# Reading the interface of a minibinder against a DUF4286 family protein

Target, a DUF4286 family protein from the Bacteroidota/Chlorobiota group: MIYEVTVRVESHRNGDWVMWIHPHVSRVLATGCFHKATVEQALTNEPADIYEYVIRYSFCHLNDFYRYERDHAAAMRLEGIQFFGNAISATRRLLKQIS

Starting design, a helical minibinder of 90 residues: SAEQRRLDRFESALDDLAVAARTIRRRIEARRHLSAARKLFRLFRNLVANERRQIDAVEDDSEQMKRLERAIERLERDVEELREMLDALD

Computed backbone of the complex, before any changes:
């Protein structure tokens, strides 16, 4: 199962975000709720001043995700606001492989 | 539009703050993880104040802006309520 976070970043903060995202993902993994993460940049359909990224966190059981939401999600989300304020936005969804 | 994307970013930040408010409230009500709840509350309070300052700098009269104003007002009320709840625990 995948917890997918799509992040849109203003171009003037993109360099900061690219450096910040690696240690941030490591902190999310350190919660023990996810066993893998990938970060990918979207290459299509972007406005001129926006970069889009997809972070995918892998987990085995819904209870791992529920534990993340209960115990860790608030702090991790506020980390992004603390560093970037309104220069980023995020959308989130859960995915299950069906084939 | 650039202006629409700006307001969308405010909404994203306020949604994350709302998650934090609910988490802090749950911990206080359960009397569990209170040290962590106090740390998260202090960060939450500071970020709500920061968002208020940025929202006040926006000159916009749209429906989205009215929703943002209502959302930040609710978060400011959450700050006061959560502070009172934490203070009541000694």

The site comprises a helical stretch of the target from Glu69 to Gln82, a loop around Asn86, and strand residues including Glu10, Ser89 and Arg92. Every structure and effect described here is predicted, and none is measured. Each mutant is compared with the template, the best design so far.

## The starting contacts on helices 1 and 2

Should I prioritize Leu47 to Arg with Glu51 to Arg when choosing binders to make? Binder Leu47 rests against target Leu78, Ile81 and Gln82, while binder Glu51 hydrogen-bonds to target Asn86.

No, predicted binding falls sharply, and no reliable bound arrangement emerges. A charge beside two hydrophobic target residues is a plausible cause, though the mutations cannot be judged separately.

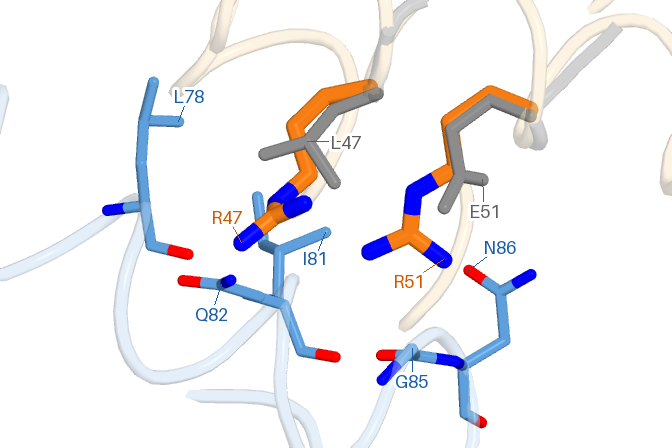
Leu47 to Arg and Glu51 to Arg are overlaid on the template's pose near target Leu78, Ile81 and Asn86, with old side chains gray, new ones orange and target residues blue. Throughout, dashed lines are the polar contacts of just the one model drawn; only those that persist from model to model count as bonds in the text.

Is Arg9 to Leu with Arg27 to Lys a gain-of-affinity pair? Binder Arg9 forms a salt bridge with target Glu10, lies along target residues Asn86 to Ser89 and hydrogen-bonds to the Asn86 backbone. Binder Arg27 bonds to the backbone of target Asp71.

No, it reduces predicted affinity. Leu9 keeps most of the neighbors but neither polar interaction, and Lys27 only grazes Asp71. The lost bonds may account for the decline, but neither mutation can be blamed alone.

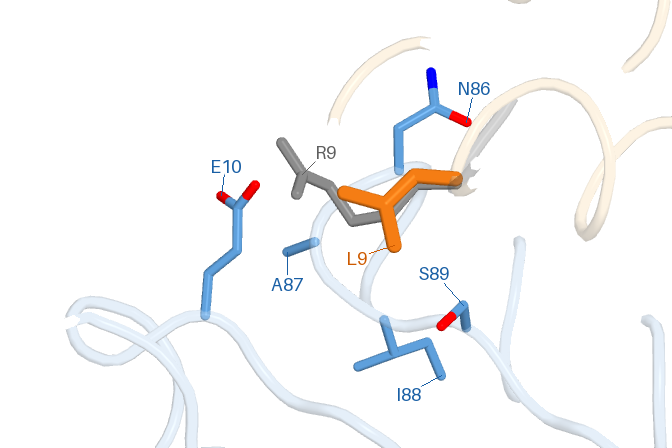
Arg9 to Leu is shown beside target Glu10, Asn86, Ile88 and Ser89.

What is the expected effect of Asp16 to Glu? Binder Asp16 touches target Arg77 and Ile81 and forms salt bridges with target Arg77 and Arg92.

It is expected to diminish binding. The binder's placement becomes uncertain. Since the charge is preserved, the extra methylene probably positions the carboxylate poorly for the two arginines.

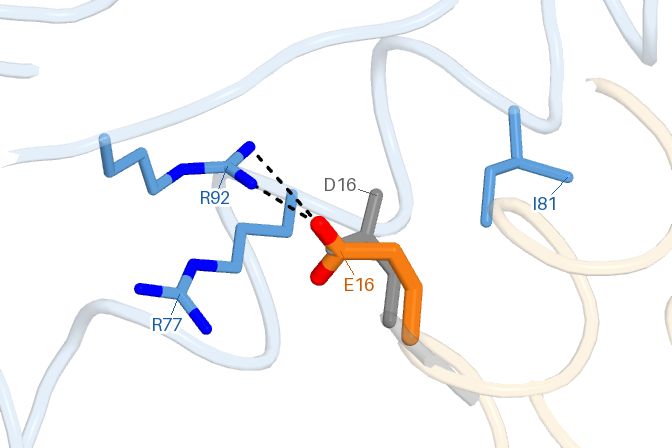
Asp16 to Glu is shown with target Arg77, Ile81 and Arg92.

Does Leu43 to Phe deserve priority? Leu43, on binder helix 2, lies against target Leu78 and Gln82.

No, modelled binding drops steeply. With no dependable complex to inspect, one can only infer that the rigid aromatic ring is too bulky for a space that suits leucine.

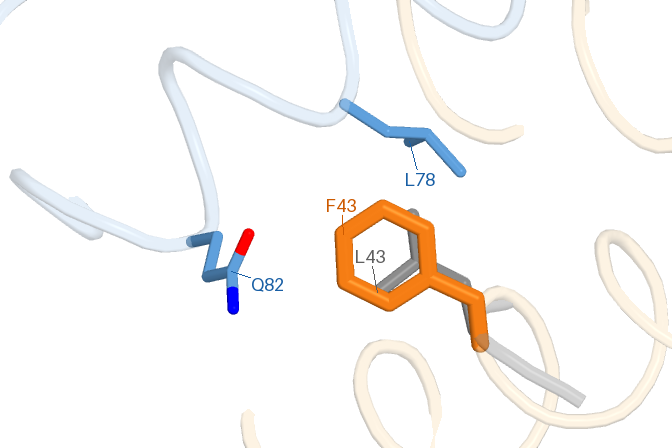
Leu43 to Phe is shown beside target Leu78 and Gln82.

## Helix 3

Does Gln64 to Arg gain affinity? Binder Gln64 has no consistent contact with the target.

Yes, predicted affinity improves, and Arg64 enters the template. The arginine makes no lasting contact either, so the contacts do not explain the gain.

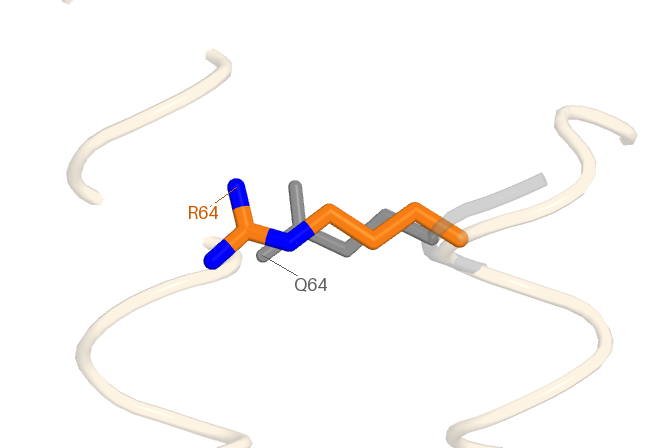
Gln64 to Arg is shown with no target residue near enough to draw.

## Around target Ile81 and the Asn86 loop

What should Phe10 to Tyr with Ala13 to Glu do to binding? On binder helix 1, Phe10 leans on target Asn86, and Ala13 lightly brushes target Ile81 and Asn86.

The pair is expected to weaken binding greatly. Glu13 reaches target Ile81, Gly85 and Asn86 and bonds to the Asn86 backbone, but Tyr10 scarcely meets Asn86. Binder Leu17 loses target Leu78, and binder Glu51 loses its hydrogen bond. The larger, more polar side chains may unsettle the surrounding fit by more than one new bond can repay.

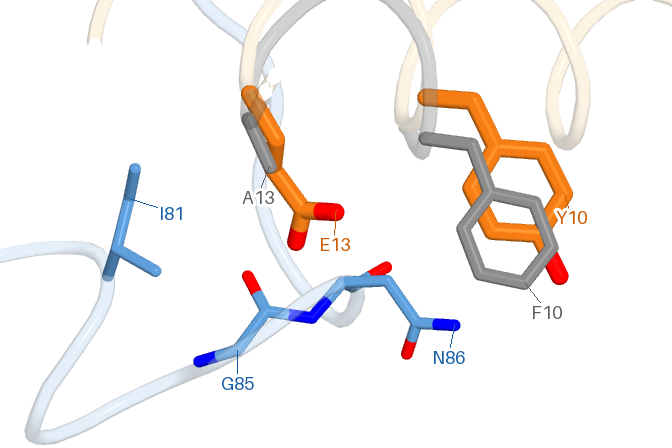
Ala13 to Glu and Phe10 to Tyr are shown with target Ile81, Gly85 and Asn86.

Should I prioritize Leu47 to Ile? In this template, binder Leu47 contacts target Leu78 and Ile81.

No, predicted binding falls. Ile47 retains both partners and adds target Gln82, but the bond between binder Glu51 and target Asn86 disappears. Isoleucine branches closer to the backbone, which suggests that shape matters here as well as hydrophobicity.

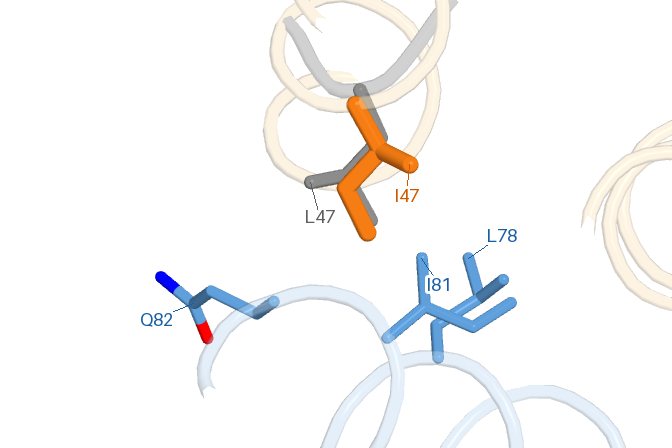
Leu47 to Ile is shown against target Leu78, Ile81 and Gln82.

Is Ser12 to Asn with Leu47 to Tyr a gain-of-affinity pair? Binder Ser12 touches target Ser89 and hydrogen-bonds to the backbone of target Ala90, while binder Leu47 sits against target Leu78 and Ile81.

No, computed affinity is much lower, and the binder finds no convincing position. Tyrosine may overfill the leucine's place, in keeping with the other mutants at 47, but replacing Ser12 could also contribute.

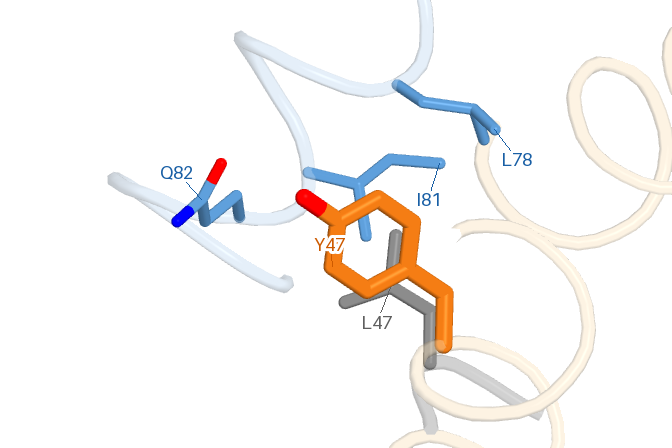
Leu47 to Tyr is shown with target Leu78, Ile81 and Gln82.

What is the expected effect of Gln54 to Ser? Gln54, on binder helix 2, hydrogen-bonds to target Asn86.

It is expected to enhance binding, and Ser54 joins Arg64 in the template. Serine bonds to the same partner, so the contacts show no clear cause. A shorter side chain may give up less freedom in making that bond.

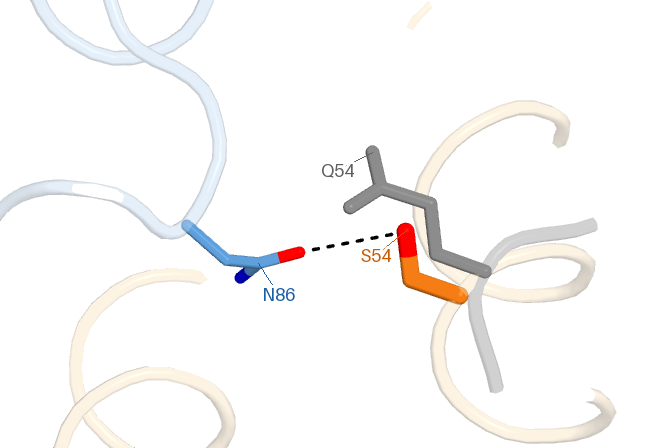
Gln54 to Ser is shown beside target Asn86.

## Along the target helix and its adjoining loop

Should Asp16 to Gln be high on the list to make? Binder Asp16 pairs with target Arg77 and Arg92 and touches target Ile81.

No, predicted binding falls a long way, leaving no trustworthy bound structure. Neutral glutamine cannot form the salt bridges. Together with the glutamate mutant, this suggests that both charge and short reach matter.

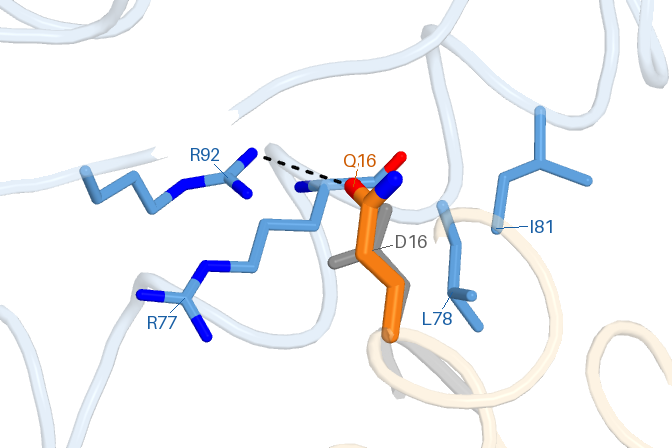
Asp16 to Gln is shown among target Arg77, Leu78, Ile81 and Arg92.

Is Leu40 to Val a gain-of-affinity mutation? Leu40, on binder helix 2, covers target Ala74 and Ala75.

No, it greatly reduces predicted affinity. Val40 has no stable target contact, and binder Arg5, Leu17 and Val19 lose their contacts with target Asp49, Leu78 and Ala74, respectively. Valine is probably too short to reach the small alanines and keep the binder seated.

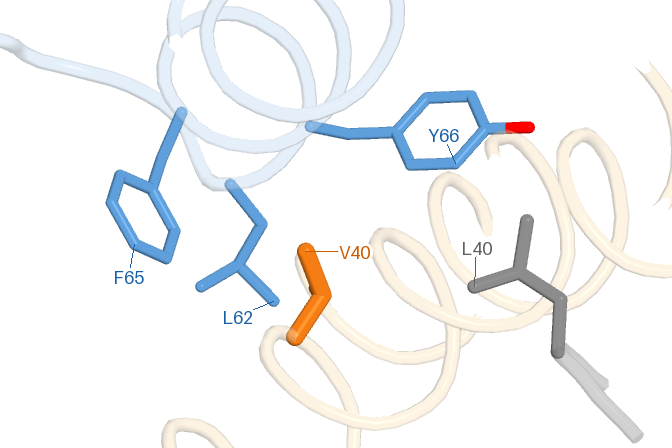
Leu40 to Val is shown with the old binder overlaid on the new pose, near target Leu62, Phe65 and Tyr66.

How should Leu47 to Lys affect binding? The binder's leucine meets the hydrophobic side chains of target Leu78 and Ile81.

It is expected to diminish binding severely, and the complex cannot be placed with confidence. Burying a charge against this patch is likely costly, as the earlier arginine mutant also suggests.

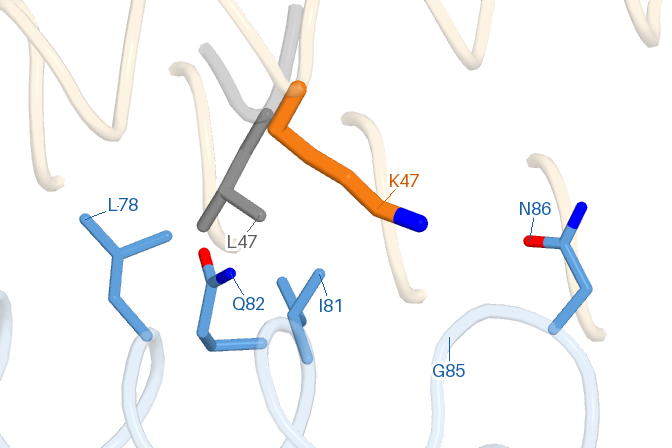
Leu47 to Lys is shown near target Leu78, Ile81, Gln82 and Asn86.

Should I prioritize Ala49 to Pro with Glu51 to Gln? On binder helix 2, Ala49 has no persistent target contact, and Glu51 hydrogen-bonds to target Asn86.

Yes, predicted binding rises, and both mutations enter the template. Pro49 remains out of steady contact, Gln51 keeps the bond, and binder Ala13 now settles against target Ile81. A neutral amide may be easier to bury, or proline, which often bends helices, may adjust the fit. Neither is tested alone.

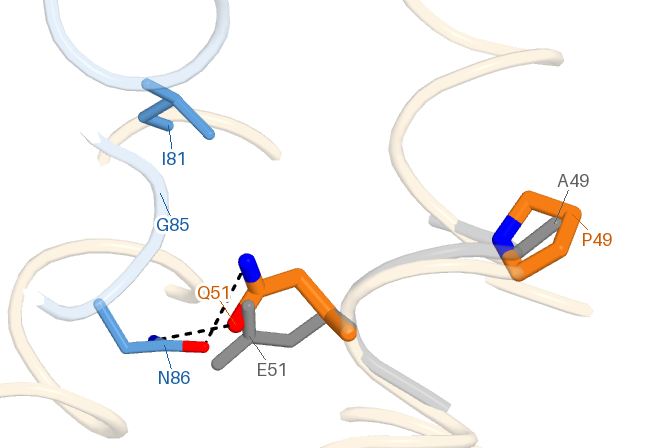
Glu51 to Gln and Ala49 to Pro are shown with target Ile81, Gly85 and Asn86.

## Around target Ala74

Does Leu40 to Phe increase affinity? Binder Leu40 still lies over target Ala74 and Ala75.

No, modelled affinity drops sharply. Phe40 touches both alanines and target Leu78, but binder Leu17 and Leu47 lose Leu78. Leu17 turns to target Ile81, which binder Ala13 leaves. The ring seems to crowd out its neighbors, so with valine apparently too small, the acceptable size range looks narrow.

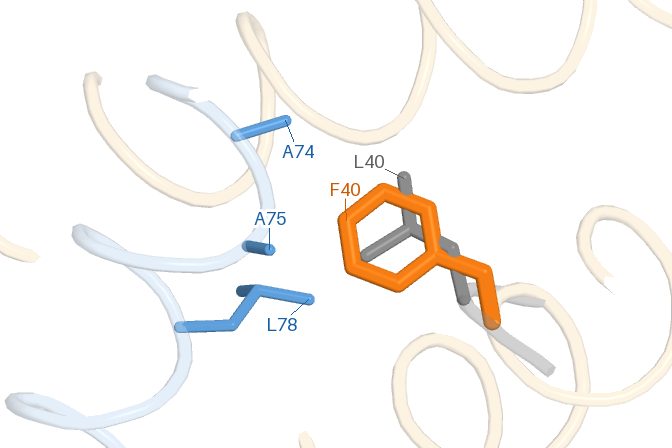
Leu40 to Phe is shown against target Ala74, Ala75 and Leu78.

What is the expected effect of Val19 to Phe? Val19, on binder helix 1, touches target Ala74.

It is expected to enhance binding, and Phe19 is carried forward. The ring keeps Ala74 and adds target Glu69, Ala73 and Arg77. There appears to be room here to cover more of the target helix without displacing other binder residues.

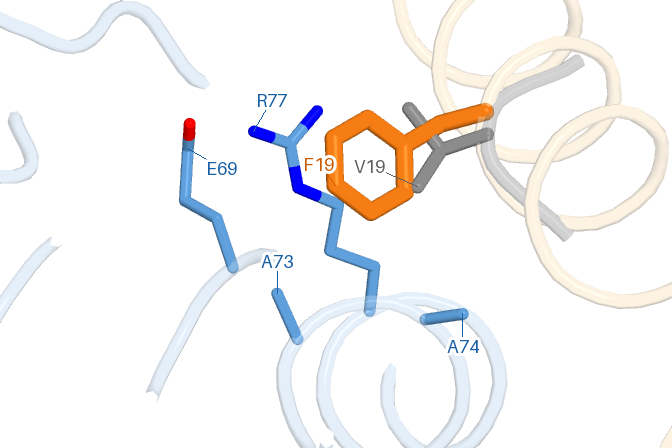
Val19 to Phe is shown with target Glu69, Ala73, Ala74 and Arg77.

Is Phe19 to Ile worth prioritizing? Binder Phe19 spans target Glu69, Ala73, Ala74 and Arg77.

No, predicted binding falls. Ile19 holds Ala74 and Arg77 but misses Glu69 and Ala73. Like valine, it probably lacks the ring's reach and breadth.

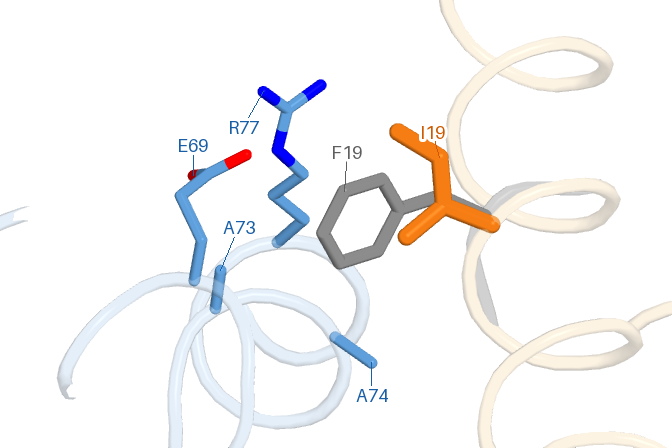
Phe19 to Ile is shown beside target Glu69, Ala73, Ala74 and Arg77.

## Beside target Glu10

Is Arg9 to Lys a gain-of-affinity mutation? Binder Arg9 forms a salt bridge with target Glu10, touches target Asn86, Ala87 and Ile88, and bonds to the Asn86 backbone.

No, predicted affinity is about the same, and the template keeps Arg9. Lysine preserves the salt bridge and still touches Asn86. The backbone bond and the other contacts it loses apparently contribute little.

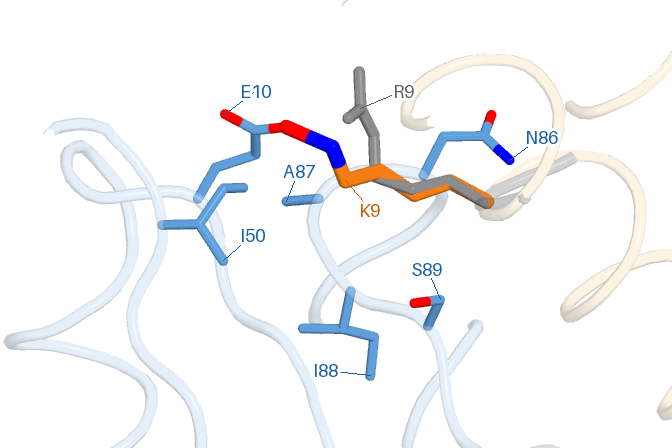
Arg9 to Lys is shown near target Glu10, Ile50, Asn86 and Ile88.

What should Arg9 to Leu do on its own? It replaces the binder side chain that links target Glu10 with the Asn86 loop.

It is expected to have little effect, and the template stands. Leu9 touches target Glu10, Asn86, Ile88 and Ser89, while binder Arg5 leaves target Pro47 and pairs with Glu10, perhaps compensating. The earlier double mutant's decline may therefore owe something to Arg27 to Lys, although the templates differ.

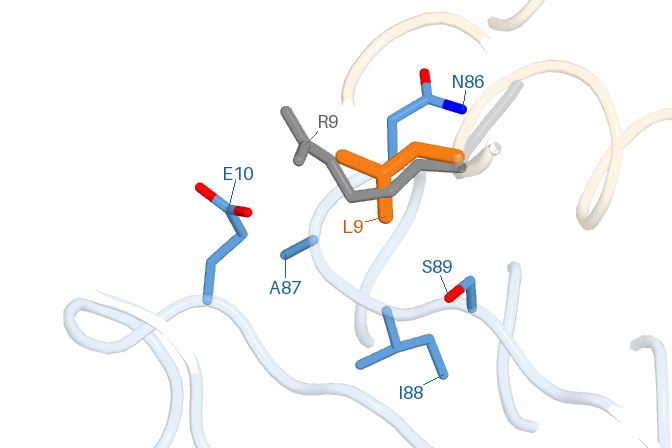
Arg9 to Leu is shown with target Glu10 and residues Asn86 through Ser89.

Should I prioritize Arg9 to Gln? Binder Arg9 again starts out bonded to target Glu10 and the Asn86 backbone.

There is no particular reason to, as predicted binding is essentially unchanged, and Arg9 stays. Gln9 hydrogen-bonds to both partners, and binder Arg5 loses target Pro47. Positive charge seems dispensable at position 9.

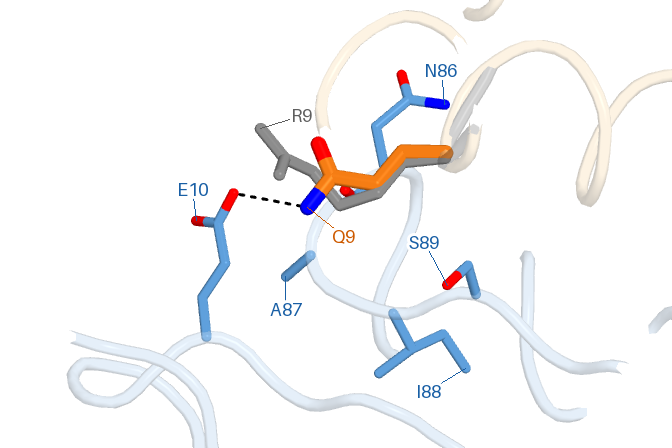
Arg9 to Gln is shown beside target Glu10, Asn86, Ile88 and Ser89.

## The whole interface

The best design carries Val19 to Phe, Ala49 to Pro, Glu51 to Gln, Gln54 to Ser and Gln64 to Arg. It is predicted to bind far better than the starting design, with a confidently modelled interface.

Final sequence: SAEQRRLDRFESALDDLAFAARTIRRRIEARRHLSAARKLFRLFRNLVPNQRRSIDAVEDDSERMKRLERAIERLERDVEELREMLDALD

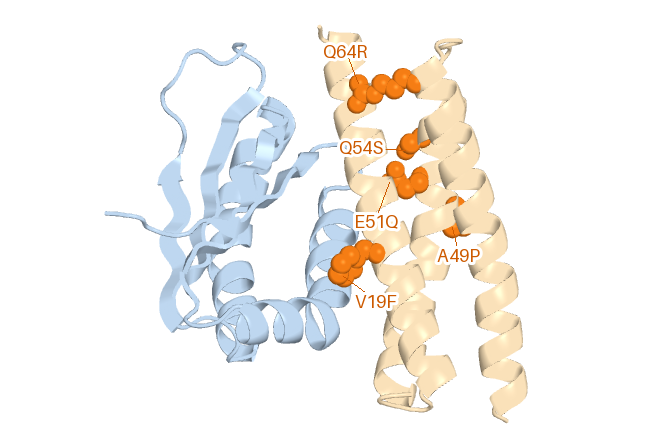
The final complex is shown with the target pale blue, the binder pale orange and the side chains that differ from the start as orange spheres.

The predictions favor a closely fitted hydrophobic face, with binder Leu40, Leu43 and Leu47 covering target Ala74, Ala75, Leu78 and Ile81. They also favor a short acidic side chain, binder Asp16, for target Arg77 and Arg92, and a broad aromatic one, binder Phe19, over target Ala73 and Ala74. Neutral hydrogen-bonding residues at binder positions 51 and 54 suit target Asn86, though the evidence for Gln51 is shared with Pro49. Binder Arg64 is favored without an evident contact, and position 9 accepts varied chemistry.

On the binder, the predictions argue against lengthening or neutralizing Asp16, putting rings at 40 or 43, shortening Leu40, placing positive charge or isoleucine at 47, and combining Tyr10 with Glu13 or Asn12 with Tyr47.